# Shaping a minibinder against a PadR-family protein

The surface covered by this binder was largely helical, with aromatic and aliphatic side chains bordered by polar loops. It belongs to the target, a transcription regulator PadR N-terminal domain-containing protein from Acidilobus.

Target sequence: MQREAAEVTGSTRYRDTLIWLMLLILSQRPMHGYEIIKRIKDITASQWKPAAGSIYPLLSYMKDLGLIDVVVVEEEGVRGGRKIVYALTDRGWQQLNEILARKVQIYANFLDLIADSSLKALEEHGFADSAKALRTKLLEWATQFQKRLAEG

Starting binder, 93 residues: MTKDEKRRLQYAGVIEGIKKSNSASPEVVALLEDALSKGDFKAFRKIARVAFLDPDEPDEGDSEEGVSKFLFKLFFTYPDIGPDYVRYMRRVQ

Predicted structure:
């Protein structure tokens, strides 16, 4: 018996999107669950703050799949304090490696379209100063991005 | 253009993106189209949350900020919808 298409498509895709984003965030360093939520909010410029009720069950699920593990560390300056952080396992790193290039390409293609369409819309509707400002910001970003890539 | 006209265009663009990317069943598309035809933007967002996002998250509302957050979550979760949404919006604007 198959699930309703809407249940599979929406809930599963949303969960998978959060999982890959959480893998990416944890690739930077081990983190608490609340740090992961804050990182998602920060990198999305506050456009997305996932609910704790979504994130903590996903952390448990990712641990059951062997993608992450729990690390207990001493919390400095807190009496009797211990801090539970999550870190990628080797399997978690492998999963991230398998999907990263595709994910980056998808979002890069979308960014390209948004940038180009925004410039054309501003120019076509007579917002020349705004179009010039946007083009300048995009060029500055692209130049700095290119420099960062060349350093690696 | 009025706020309502802007919302109708944005949500029509979402439907176009969903259809072109084949990101939802015909039943979900029909529910979205029905909500939009009635101007029921709150229902539109709820149908979308159930189908694509987290139905338990709060409605972001009709403000510019709220619609921006809704669209961001949708397009980030379903990047396949975004390109055709953008192409549609460019054509009709």
């Amino acid at each position: 018996m198959q699930r309703e298409a809407a249940e599979v498509t929406g809930s599963t895709r949303y969960r998978d999107t959060l999982i890959w984003l959480m893998l990416l965030i944890l690739s930077q360093r081990p983190m608490h669950g609340y740090e992961i939520i804050k990182r998602i909010k920060d990198i999305t410029a506050s456009q997305w703050k996932p609910a704790a009720g979504s994130i903590y069950p996903l952390l448990s699920y990712m641990k059951d799949l062997g993608l992450i593990d729990v690390v207990v560390v001493e919390e400095e300056g807190v009496r009797g304090g211990r801090k539970i952080v999550y870190a990628l396992t080797d399997r978690g790193w492998q999963q991230l490696n398998e999907i990263l290039a595709r994910k980056v390409q998808i979002y890069a293609n979308f960014l390209d379209l948004i940038a180009d369409s925004s410039l054309k819309a501003l120019e076509e509707h007579g917002f020349a100063d705004s179009a010039k400002a946007l083009r300048t910001k995009l060029l500055e970003w692209a130049t700095q991005f290119q420099k960062r890539l060349a350093e690696g | 253009m009025t706020k309502d006209e802007k919302r109708r265009l944005q949500y029509a663009g979402v439907i176009e993106g969903i259809k072109k990317s084949n990101s939802a069943s015909p039943e979900v598309v029909a529910l979205l189209e029905d909500a939009l035809s009635k101007g029921d933007f709150k229902a539109f967002r709820k149908i979308a949350r159930v189908a694509f996002l987290d139905p338990d998250e709060p409605d972001e509302g009709d403000s510019e900020e709220g619609v921006s957050k809704f669209l961001f979550k949708l397009f980030f979760t379903y990047p396949d919808i975004g390109p055709d949404y953008v192409r549609y919006m460019r054509r009709v604007q």

At the start, binder helix 4 laid F72 and F76 against the region around target W48, while helix 5 covered target I106, Y107, F110 and L113. The binder loop after helix 3 made hydrogen bonds to target Y14 and S54. All structures and binding effects described here came from computation rather than experiment.

## Step 1: D56N

D56N ranked better than the start and became the running best. In the binder loop, D56 had no steady partner, and asparagine only grazed target T9. Its neighbor E57, however, gained hydrogen bonds to target S54 and the A51 backbone, plus packing against A51. Removing a charge from this acidic loop may have helped it settle.

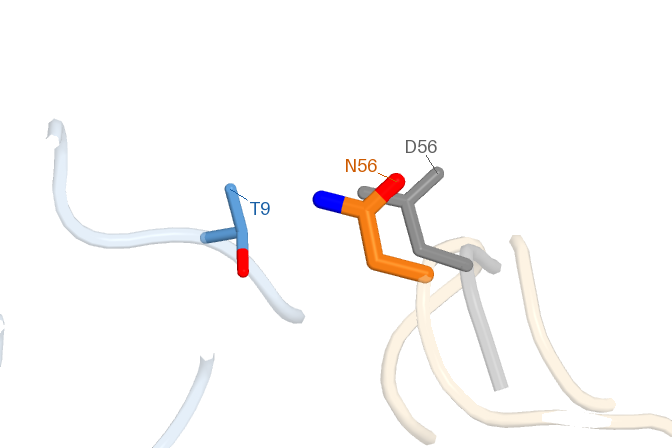
D56N beside target T9, with the old side chain gray, the new one orange and target residues blue. The close-ups each come from a single predicted structure, whose polar contacts are dashed; the discussion ignores those that don't recur across predictions.

## Step 2: E57K/K69R

E57K/K69R was a predicted loss and was set aside. Lysine at loop position 57 gave up the hydrogen bonds to target Y14, S54 and A51, while arginine in helix 4 kept the contact with target Q47. Replacing an acceptor with a donor at 57 seemed the likelier cause, though this step did not separate the mutations.

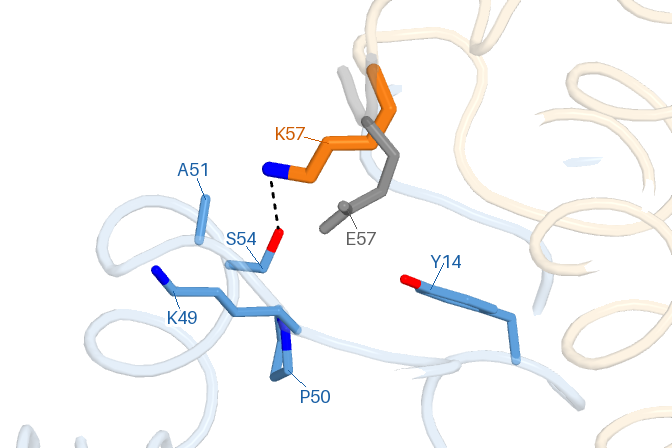
E57K among target Y14, K49, P50, A51 and S54.

## Step 3: L53M

L53M was predicted to be harmless but brought no advantage, so leucine stayed. Methionine in helix 3 still lay against target Y14, although the backbone hydrogen bond to target S11 disappeared and packing shifted around binder E57 and T77. Either hydrophobic side chain apparently served to cover the tyrosine.

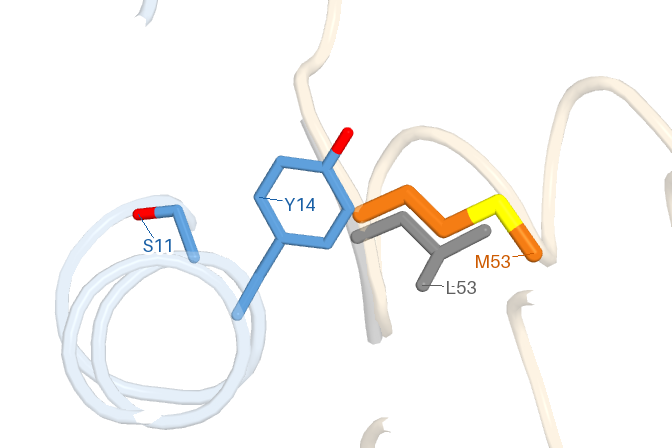
L53M with target S11 and Y14.

## Step 4: K69I/K73L

K69I/K73L ranked worse, and both helix 4 lysines were retained. The replacements touched the same target residues, Q47 and W48 respectively. Binder Y78 and R90 gained hydrogen bonds, but E57 lost its hold on target A51. Lysine's long carbon chain may already have supplied the useful packing while leaving a charge facing water.

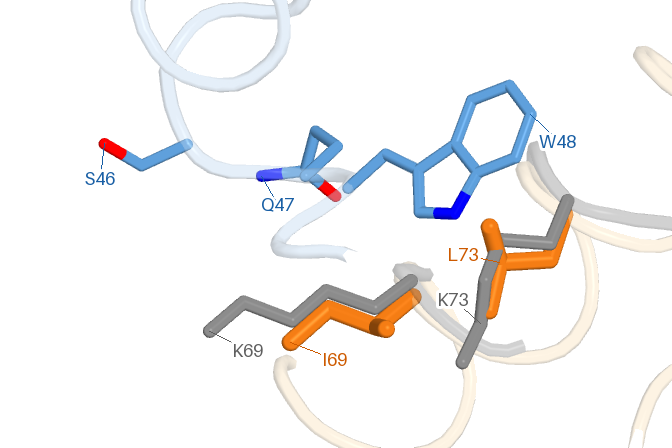
K69I and K73L near target S46, Q47 and W48.

## Step 5: T77Y

T77Y produced a large predicted loss and was dropped. Threonine in helix 4 had fitted against target R13 and Y14. With tyrosine, the binder could not be placed reliably, so no new contacts could be read. The ring was plausibly too bulky for this site.

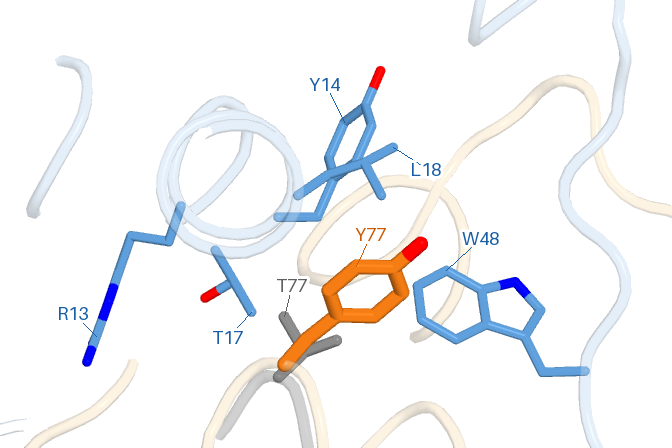
T77Y with target R13, Y14, T17, L18 and W48.

## Step 6: K69I/R90L

K69I/R90L was computed to be unfavorable and was not kept. Isoleucine preserved the contact with target Q47. In helix 5, R90 had only brushed target S117, K120 and E124, whereas leucine rested against target A121. Both mutations traded a charge for a hydrophobic group near polar residues, a possible cost that could not be assigned to either alone.

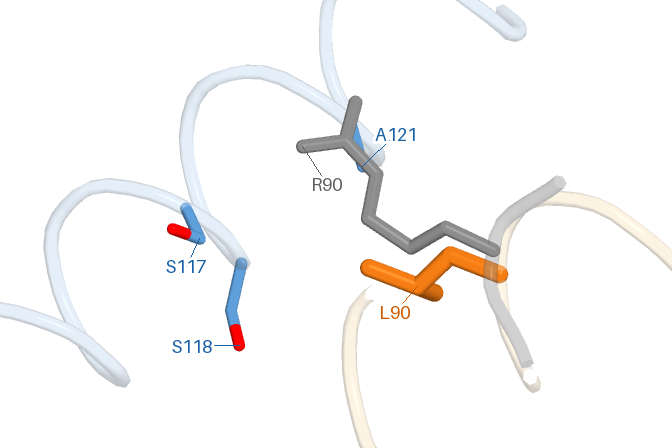
R90L near target S117, S118 and A121, with the old binder laid onto the new pose.

## Step 7: N56R/K73M

N56R/K73M was predicted to be harmful, leaving the running best unchanged. Arginine exchanged the loop's light touch on target T9 for a hydrogen bond to the target G53 backbone, and methionine lay against target W48 as lysine had. These contacts did not explain the loss.

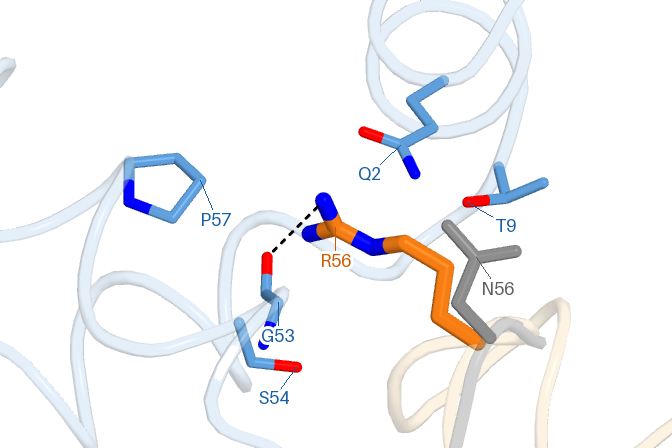
N56R with target Q2, T9, G53, S54 and P57.

## Step 8: P83F

P83F gave a predicted gain and joined D56N in the running best. Proline in helix 5 had contacted target F110 and L113; phenylalanine kept both and also reached target N109. The larger ring probably covered this hydrophobic patch more fully, and removing proline may also have suited the helix.

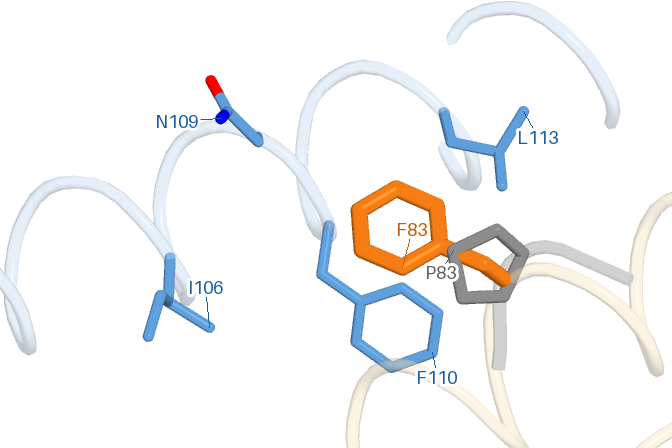
P83F against target I106, N109, F110 and L113.

## Step 9: F52L/T77V

F52L/T77V ranked better, and both mutations were carried forward. Position 52 in helix 3 kept its backbone hydrogen bond to target S11. Valine at 77 retained threonine's packing against target R13 and Y14, reached T17, and made a backbone hydrogen bond to R13. Elsewhere, binder D54, E57 and Y78 gained hydrogen bonds to target G10, W48 and S11 respectively, while E57 lost those to target A51 and S54.

Valine is close to threonine in size but lacks its hydroxyl, so it may have suited a snug, nonpolar site that could not hold tyrosine. Still, the credit belonged to the pair.

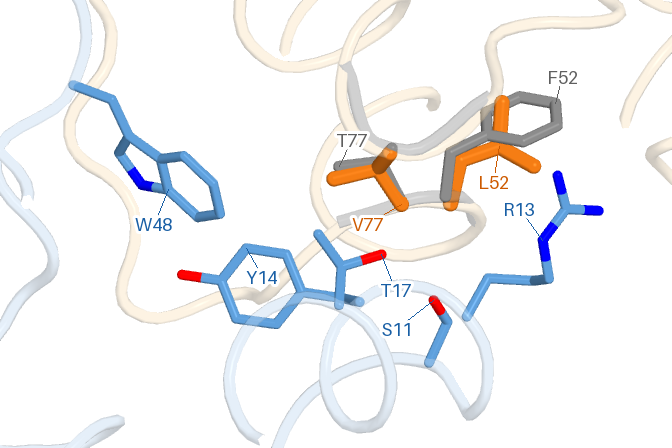
T77V and F52L with target S11, R13, Y14, T17 and W48.

## Step 10: P55L

P55L left the ranking essentially unchanged and was not adopted. The loop proline had only skimmed target G10, and leucine found no lasting partner. Binder D54 lost its hydrogen bond to the G10 backbone at no evident cost. Position 55 seemed to contribute little.

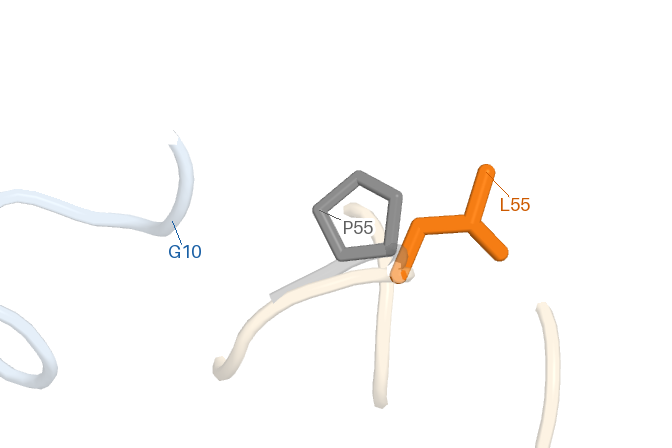
P55L beside target G10.

## Step 11: F75V

F75V was computed to be neutral, and phenylalanine remained. Both side chains reached target F110 from helix 4, suggesting that this contact did not require an aromatic ring.

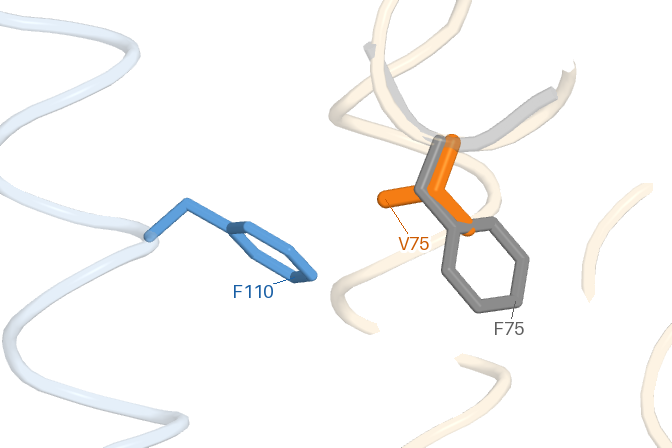
F75V beside target F110.

## Step 12: D54S

D54S ranked about level with the running best, which kept aspartate. Serine preserved the loop's hydrogen bond to target T9 and its packing against Y14, but no longer engaged target G10 or S54. Those additional contacts appeared dispensable.

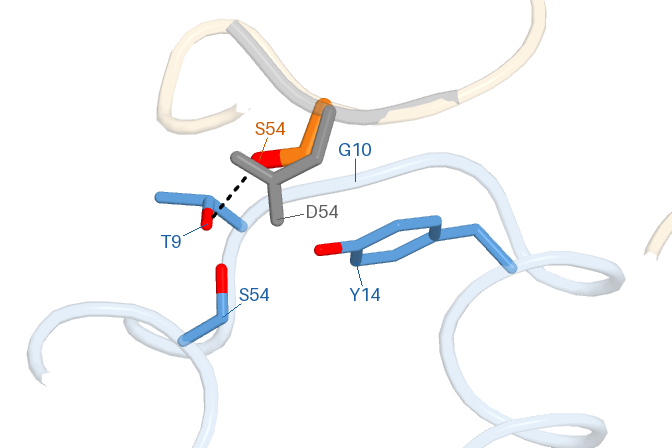
D54S among target T9, G10, Y14 and S54.

## Step 13: E57K

On its own, E57K was computed to be unfavorable, so glutamate stayed. Hydrogen bonds to target Y14 and W48 gave way to one with the target K49 backbone. Binder L52 and L53 also lost their bonds to target S11, as did binder D54 with target T9. Glutamate can accept hydrogen bonds from tyrosine and tryptophan where lysine's side chain cannot, so it probably anchored the loop, consistent with step 2.

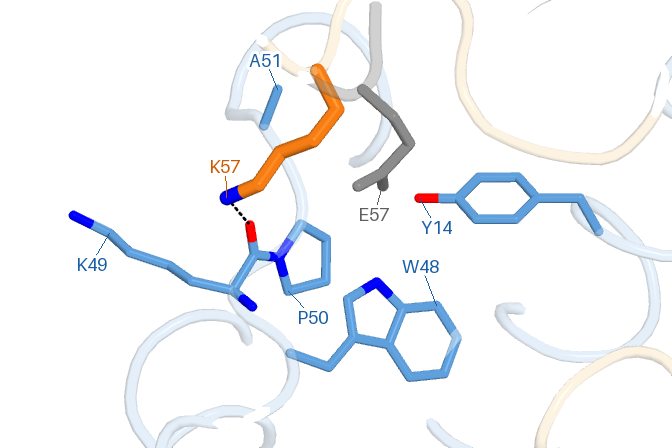
E57K among target Y14, W48, K49, P50 and A51.

## Step 14: K69Y

K69Y was a predicted loss and was discarded. Tyrosine met target Q47 just as lysine had. Farther away, binder D54 lost its hydrogen bond to target G10, and binder E57 switched from target W48 to the A51 backbone. The local contact offered no explanation, but here a cost could be traced to position 69 alone.

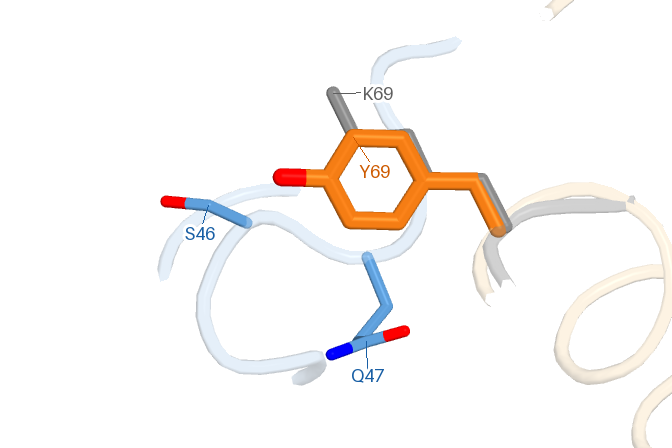
K69Y near target S46 and Q47.

## Step 15: D80E

D80E made no appreciable predicted difference, and aspartate was retained. Either acid formed a salt bridge from helix 5 to target R13, whose flexible side chain could presumably accommodate the extra length.

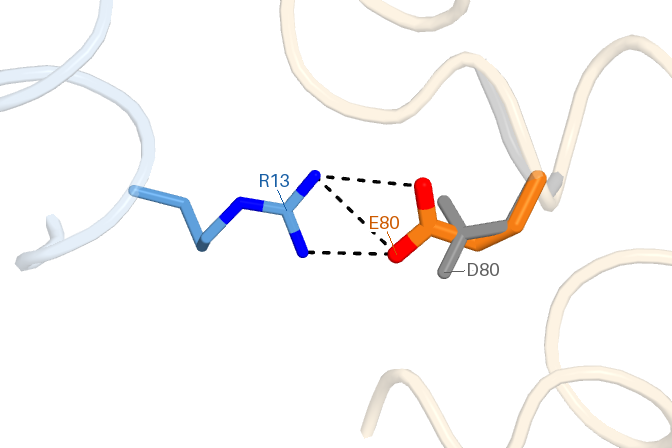
D80E beside target R13.

## What the target wants from a binder

The best design overall came from step 9. It carried F52L/D56N/T77V/P83F and ranked far better than the start, with a confidently predicted interface.

Final binder: MTKDEKRRLQYAGVIEGIKKSNSASPEVVALLEDALSKGDFKAFRKIARVALLDPNEPDEGDSEEGVSKFLFKLFFVYPDIGFDYVRYMRRVQ

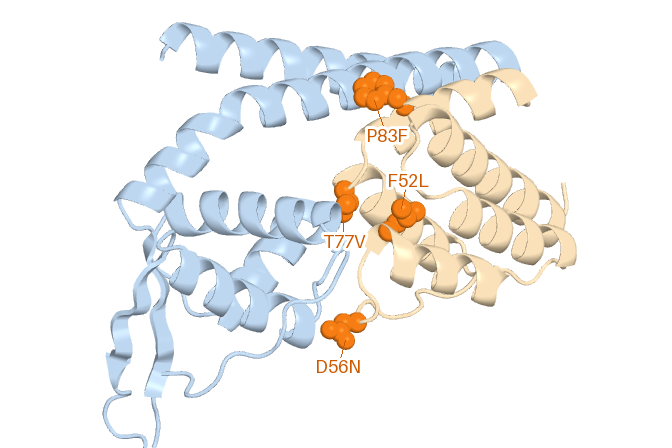
The final complex, with the target pale blue, the binder pale orange and side chains that differ from the start as orange spheres.

The predictions favored a hydrophobic center with side chains sized to their sites. Binder F72, F76 and P79, never varied, covered the surface around target W48 and Y107. Phenylalanine was preferred to proline at binder position 83, against target F110 and L113. At 77, compact valine was favored, at least alongside L52.

Around that center, the predictions favored neutral asparagine at binder position 56, hydrogen-bond-accepting glutamate at 57 and lysine at 69. Either acid served at 80, and positions 53, 54, 55 and 75 tolerated the replacements tried.

They argued most strongly against a bulky tyrosine at 77, and also against charge reversal at 57 and tyrosine at 69. Aliphatic or methionine replacements of binder K69, K73 and R90 were disfavored too, although these were tested only in pairs.